Mutations in a minibinder against sulfopyruvate decarboxylase subunit alpha

The target is bacterial sulfopyruvate decarboxylase subunit alpha.

Target sequence: MTDPSWAKHLADILRRNGIRMFATVPDYIVSHVLEHLTADAECRVVTVTREEEGVGLLSGAWLGGRRGALLMQNSGLGNSVNALASLNVASQIPIVLVVSHRGDLGEFNPAQVPMGQAAGPILDALGIRWIKPSSVAELEAQGDGLVKLAYTRRLPVAVLLPPELTGGKQG

Starting binder: GDDDEEYRRRIMRRLQRRFEDKLDDVREIVREMREGGDDSVDRLLRRVRERQDDPDDFNQFFVLVYLFLEFFEFFEEIEEEIER

All structures and binding outcomes here are computed predictions, untested by experiment.

(1) The first mutant changes binder Asp4 to Met in helix 1 and Tyr66 to Trp in helix 4. Asp4 rests on target Trp62 and forms a salt bridge with Arg154, while Tyr66 covers target Leu57 and Gly60. Computed binding goes down relative to the parent, the best design so far. Trp66 adds contact with target Met21 and a hydrogen bond to the Leu57 backbone. Met4 keeps its neighbors but cannot form the salt bridge, and binder Asp3 loses its backbone hydrogen bond to Arg154. These losses may outweigh the gains, although neither mutation is isolated.

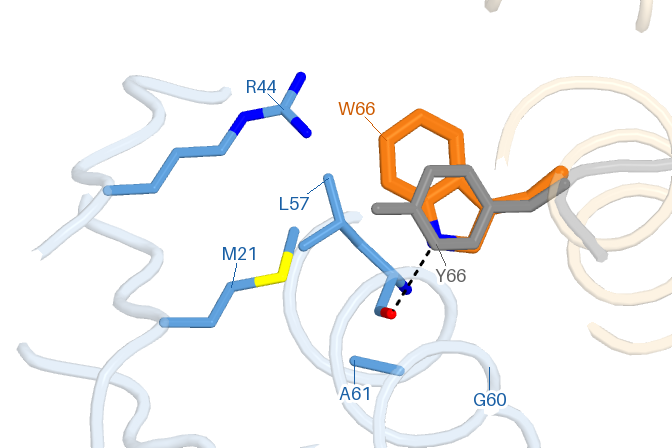
Tyr66 to Trp, with the old side chain gray, the new one orange, and target Met21, Arg44, Leu57, Gly60 and Ala61 blue. Each close-up shows one of several predicted models, with close polar atoms joined by dashes; some don't hold up in repeat predictions, and the text doesn't count them.

(2) Binder Phe71, a loop residue lying against target Gly64 and Arg66, is mutated to Tyr. The change is predicted to be harmless, but without a gain the parent stays. Tyr71 retains only the Gly64 contact, and its hydroxyl appears to find no partner.

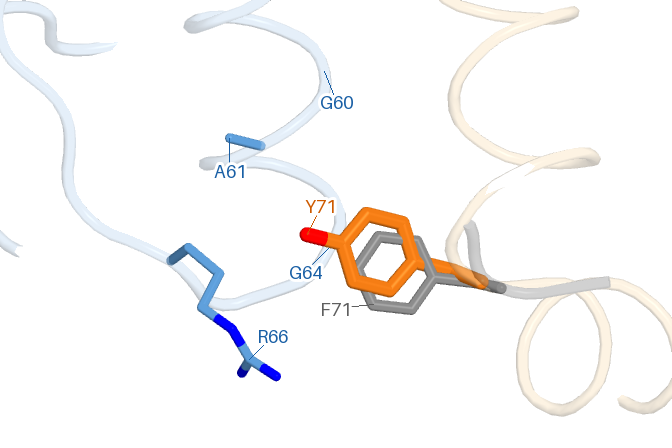
Phe71 to Tyr beside target Gly60, Ala61, Gly64 and Arg66.

(3) Glu70 to Leu replaces a helix 4 residue that forms a salt bridge with target Arg44. Computed binding is about the same, and Glu70 is kept. Leu70 only grazes target Gly60 and Gly64, and binder Leu67 loses contact with Gly60. The salt bridge therefore seems dispensable.

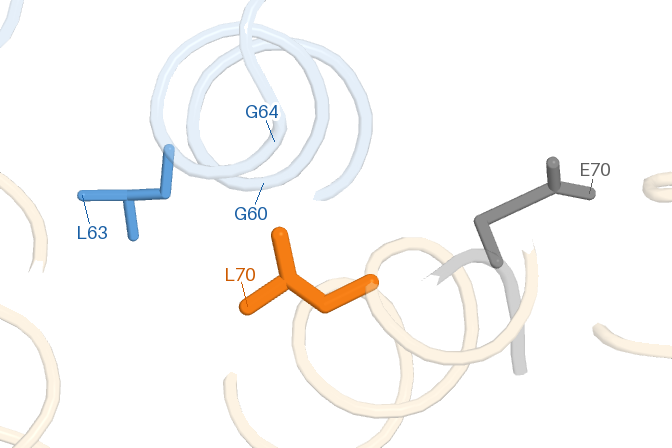
Glu70 to Leu near target Gly60, Leu63 and Gly64, with the old binder superimposed on the new pose.

(4) Asp4 to Tyr puts an aromatic ring in place of the acid that meets target Trp62 and Arg154. This is predicted to be harmful. The mutant cannot be placed reliably on the target, so its contacts are unknown; loss of the charge pairing with Arg154 is a plausible cause.

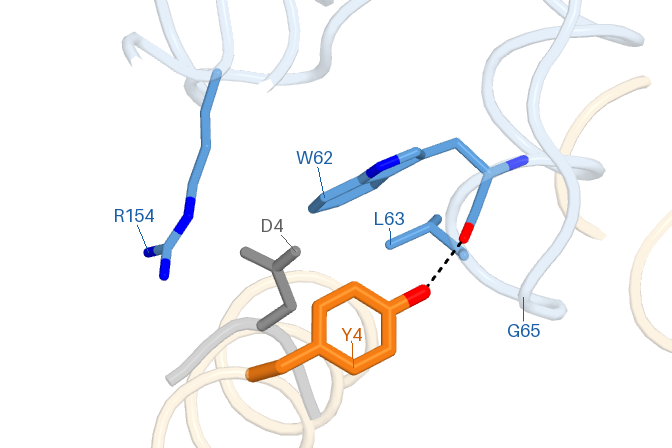
Asp4 to Tyr with target Trp62, Leu63, Gly65 and Arg154.

(5) Arg8 to Trp is combined with Phe71 to Asn. In helix 1 of the parent, Arg8 lies along target Trp62 and Leu63 and hydrogen bonds to the Trp62 backbone; Phe71 touches target Gly64 and Arg66. Computed binding goes down. No dependable arrangement emerges, and the cost could come from losing the arginine, the phenyl ring or both.

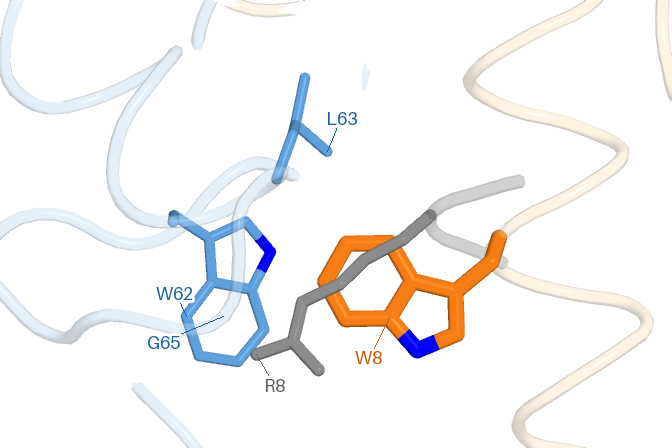
Arg8 to Trp beside target Trp62, Leu63 and Gly65.

(6) The next mutant pairs Asp3 to Phe with Arg8 to Phe. Asp3 makes a backbone hydrogen bond to target Arg154, and Arg8 engages target Trp62 and Leu63. Together the mutations are predicted to be very harmful. The modelled geometry is uncertain, but a phenyl ring cannot reproduce the hydrogen bonding of arginine, which may explain part of the drop.

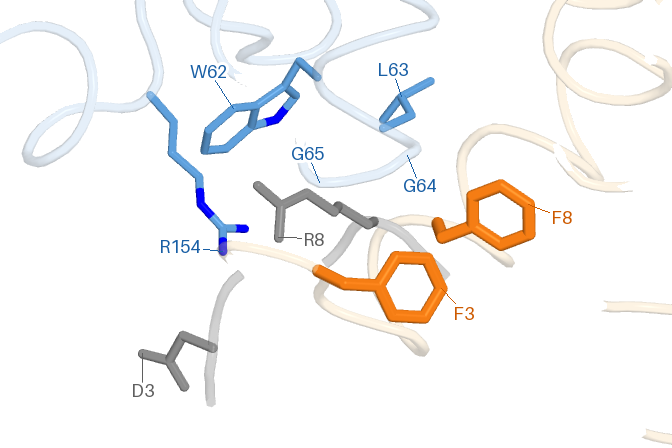
Asp3 to Phe and Arg8 to Phe near target Trp62, Leu63 and Arg154.

(7) Arg8 to His alone alters the residue bonded to the backbone of target Trp62. Computed binding goes down sharply. Although the new contacts cannot be assigned, histidine is probably too short to make the same bond while lying along Trp62 and Leu63.

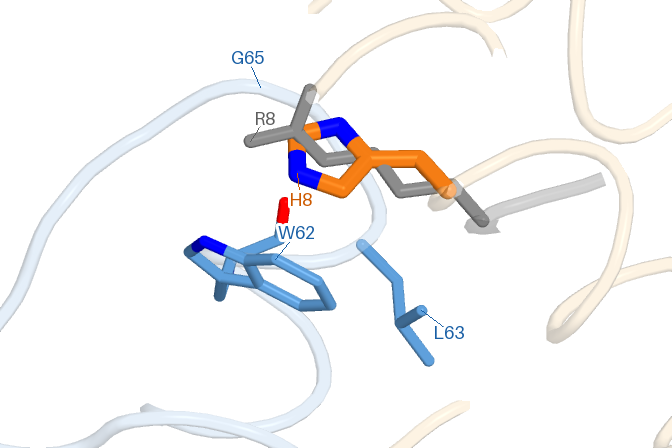
Arg8 to His with target Trp62, Leu63 and Gly65.

(8) Arg8 to Met offers a long, flexible, uncharged side chain where arginine meets target Trp62 and Leu63. The mutation is predicted to be harmful, and the binder's placement is again unreliable. Methionine resembles the nonpolar stem of arginine, so the charged, hydrogen-bonding tip is likely what all these replacements lack.

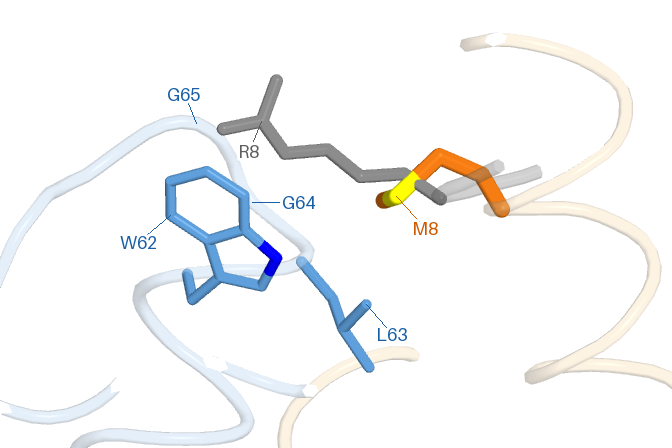
Arg8 to Met next to target Trp62, Leu63, Gly64 and Gly65.

(9) Asp4 to Ile introduces a branched hydrocarbon at the position touching target Trp62 and Arg154. Computed binding goes down, with no trustworthy model of the contacts. Like Met and Tyr, Ile is uncharged, supporting the inference that this site needs an acid opposite Arg154.

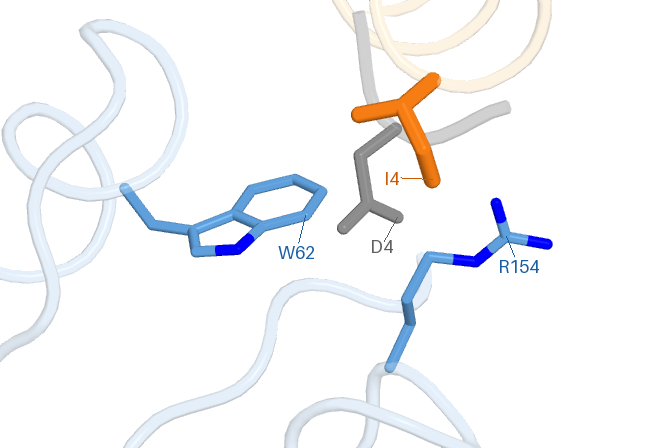
Asp4 to Ile with target Trp62 and Arg154.

(10) Tyr7 to Phe removes the hydroxyl from a helix 1 residue that contacts target Trp62, Gln92 and Arg154 and hydrogen bonds to the Ser91 backbone. Computed binding holds level, leaving the starting design as the parent. Phe7 still touches Gln92 and Arg154, but the Trp62 contact and Ser91 bond disappear, as does the bond from binder Asp3 to Arg154. The contacts do not explain why these losses are tolerated.

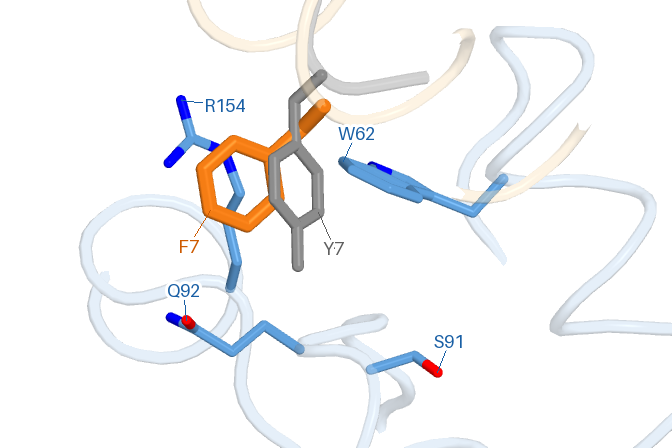
Tyr7 to Phe among target Trp62, Ser91, Gln92 and Arg154.

(11) Tyr7 to His comes with Leu45 to Trp in helix 3. Tyr7 sits among target Trp62, Ser91, Gln92 and Arg154, and Leu45 touches target Glu53. Computed binding goes up greatly, and this mutant becomes the parent. His7 hydrogen bonds to the backbones of Ser91 and Gln92 while staying against Trp62 and Arg154; Trp45 spans target Glu52 and Glu53. Binder Val41 trades target Val46 for Val48 and Leu57, and binder Asp42 reaches target Thr49. The ring nitrogens of histidine may suit the backbone groups, and the broad indole may seat helix 3 better, but their contributions cannot be separated.

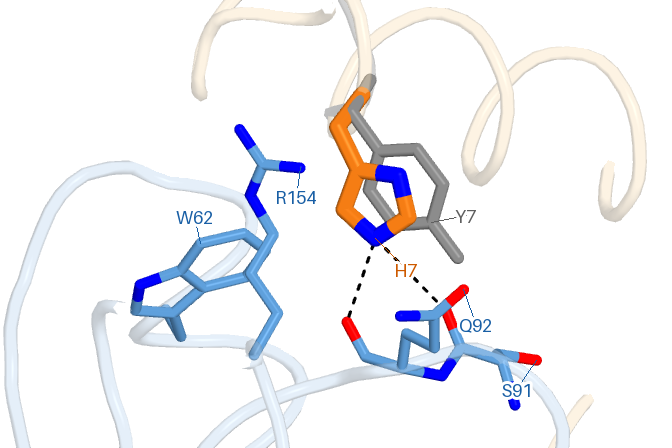
Tyr7 to His among target Trp62, Ser91, Gln92 and Arg154.

(12) Ile11 to Val shortens a helix 1 side chain that now touches target Leu63, Ser91 and Ile93. The mutation is predicted to be harmless but is not carried forward. Val11 reaches only Leu63, and binder Asn59 loses target Leu87, suggesting that the missing contacts contribute little.

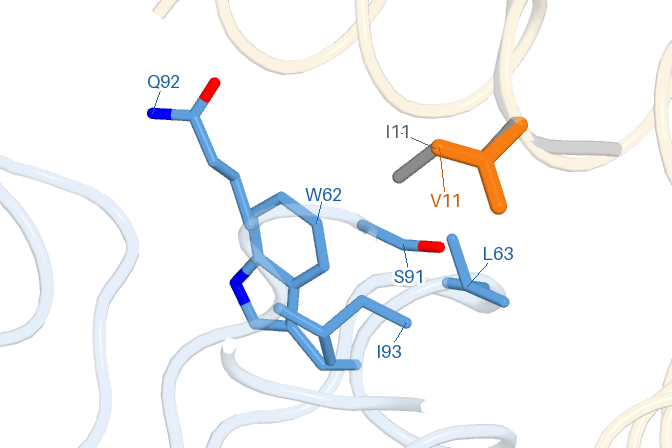
Ile11 to Val near target Leu63, Ser91 and Ile93.

(13) Arg14 to Asp in helix 1 accompanies Val41 to Asn in helix 3. Arg14 merely brushes target Ser91, whereas Val41 nestles against target Val48 and Leu57. For this pair, computed binding goes down. Asp14 has no lasting contact, and Asn41 only skims target Val46 and Thr47. A polar amide probably suits the hydrophobic patch poorly, though the charge reversal at position 14 could also matter.

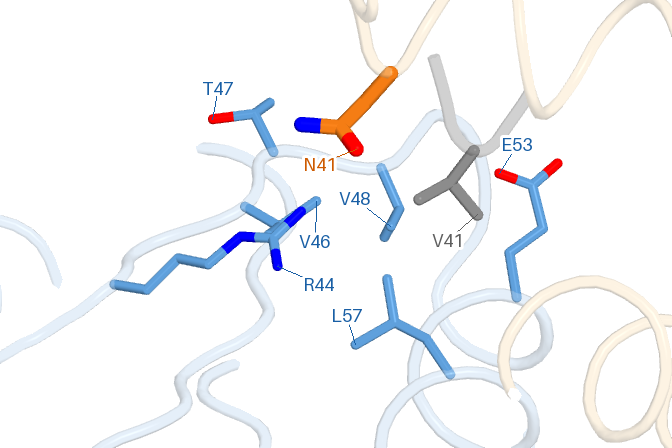
Val41 to Asn near target Val46, Thr47, Val48 and Leu57.

(14) Arg14 to Lys preserves the positive charge at the position brushing target Ser91. Computed binding is essentially unchanged, so the parent stands. Lys14 makes no persistent contact, consistent with a peripheral role.

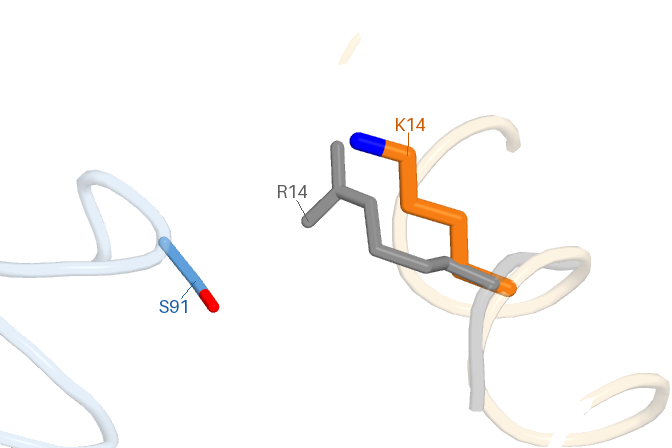
Arg14 to Lys with target Ser91.

(15) Phe74 to Leu changes a helix 5 residue that has no consistent contact with the target. It is predicted to be helpful and is retained. Leu74 lightly touches target Leu63 and Gly64, and binder Met12 now also meets Leu63. The effect may be indirect, with the smaller side chain letting the binder settle around Leu63.

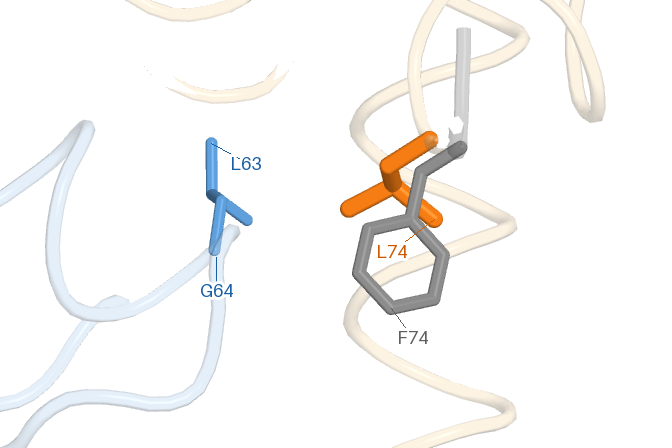
Phe74 to Leu beside target Leu63 and Gly64.

The best design carries Tyr7 to His, Leu45 to Trp and Phe74 to Leu. Its computed binding is far above that of the start, and its interface is modelled with confidence.

Final binder: GDDDEEHRRRIMRRLQRRFEDKLDDVREIVREMREGGDDSVDRLWRRVRERQDDPDDFNQFFVLVYLFLEFFELFEEIEEEIER

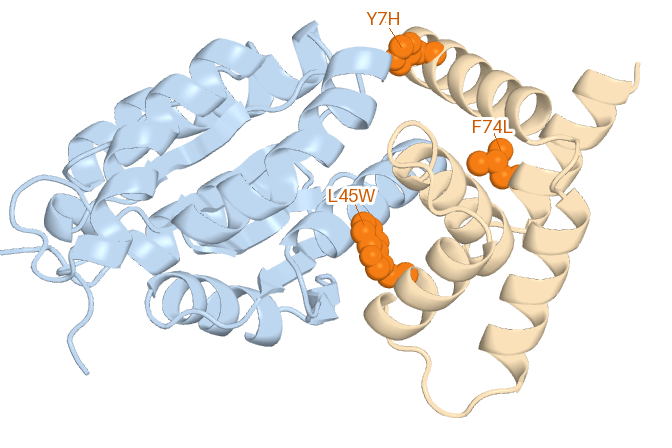
The final complex, with the target pale blue, the binder pale orange and the mutated side chains as orange spheres.

The predictions favor a binder whose helix 1 makes specific polar contacts: an acid at position 4 for target Arg154, and arginine at position 8 for the backbone of target Trp62. They also favor, as a pair, a hydrogen-bonding histidine at 7 facing target Ser91 and Gln92 and a large aromatic at 45 over target Glu52 and Glu53. Nonpolar contacts supply much of the rest. Binder Val41, Phe62, Val63 and Tyr66 cover the area around target Gly56 and Leu57, while binder Ile11, Met12 and Leu67 surround target Leu63, with leucine preferred to phenylalanine nearby at 74. Conservative mutations at binder positions 11, 14 and 71 are tolerated, as is leucine at 70. The predictions argue against hydrophobic replacements for Asp4, against replacing Arg8 and, less certainly, against a polar residue at 41.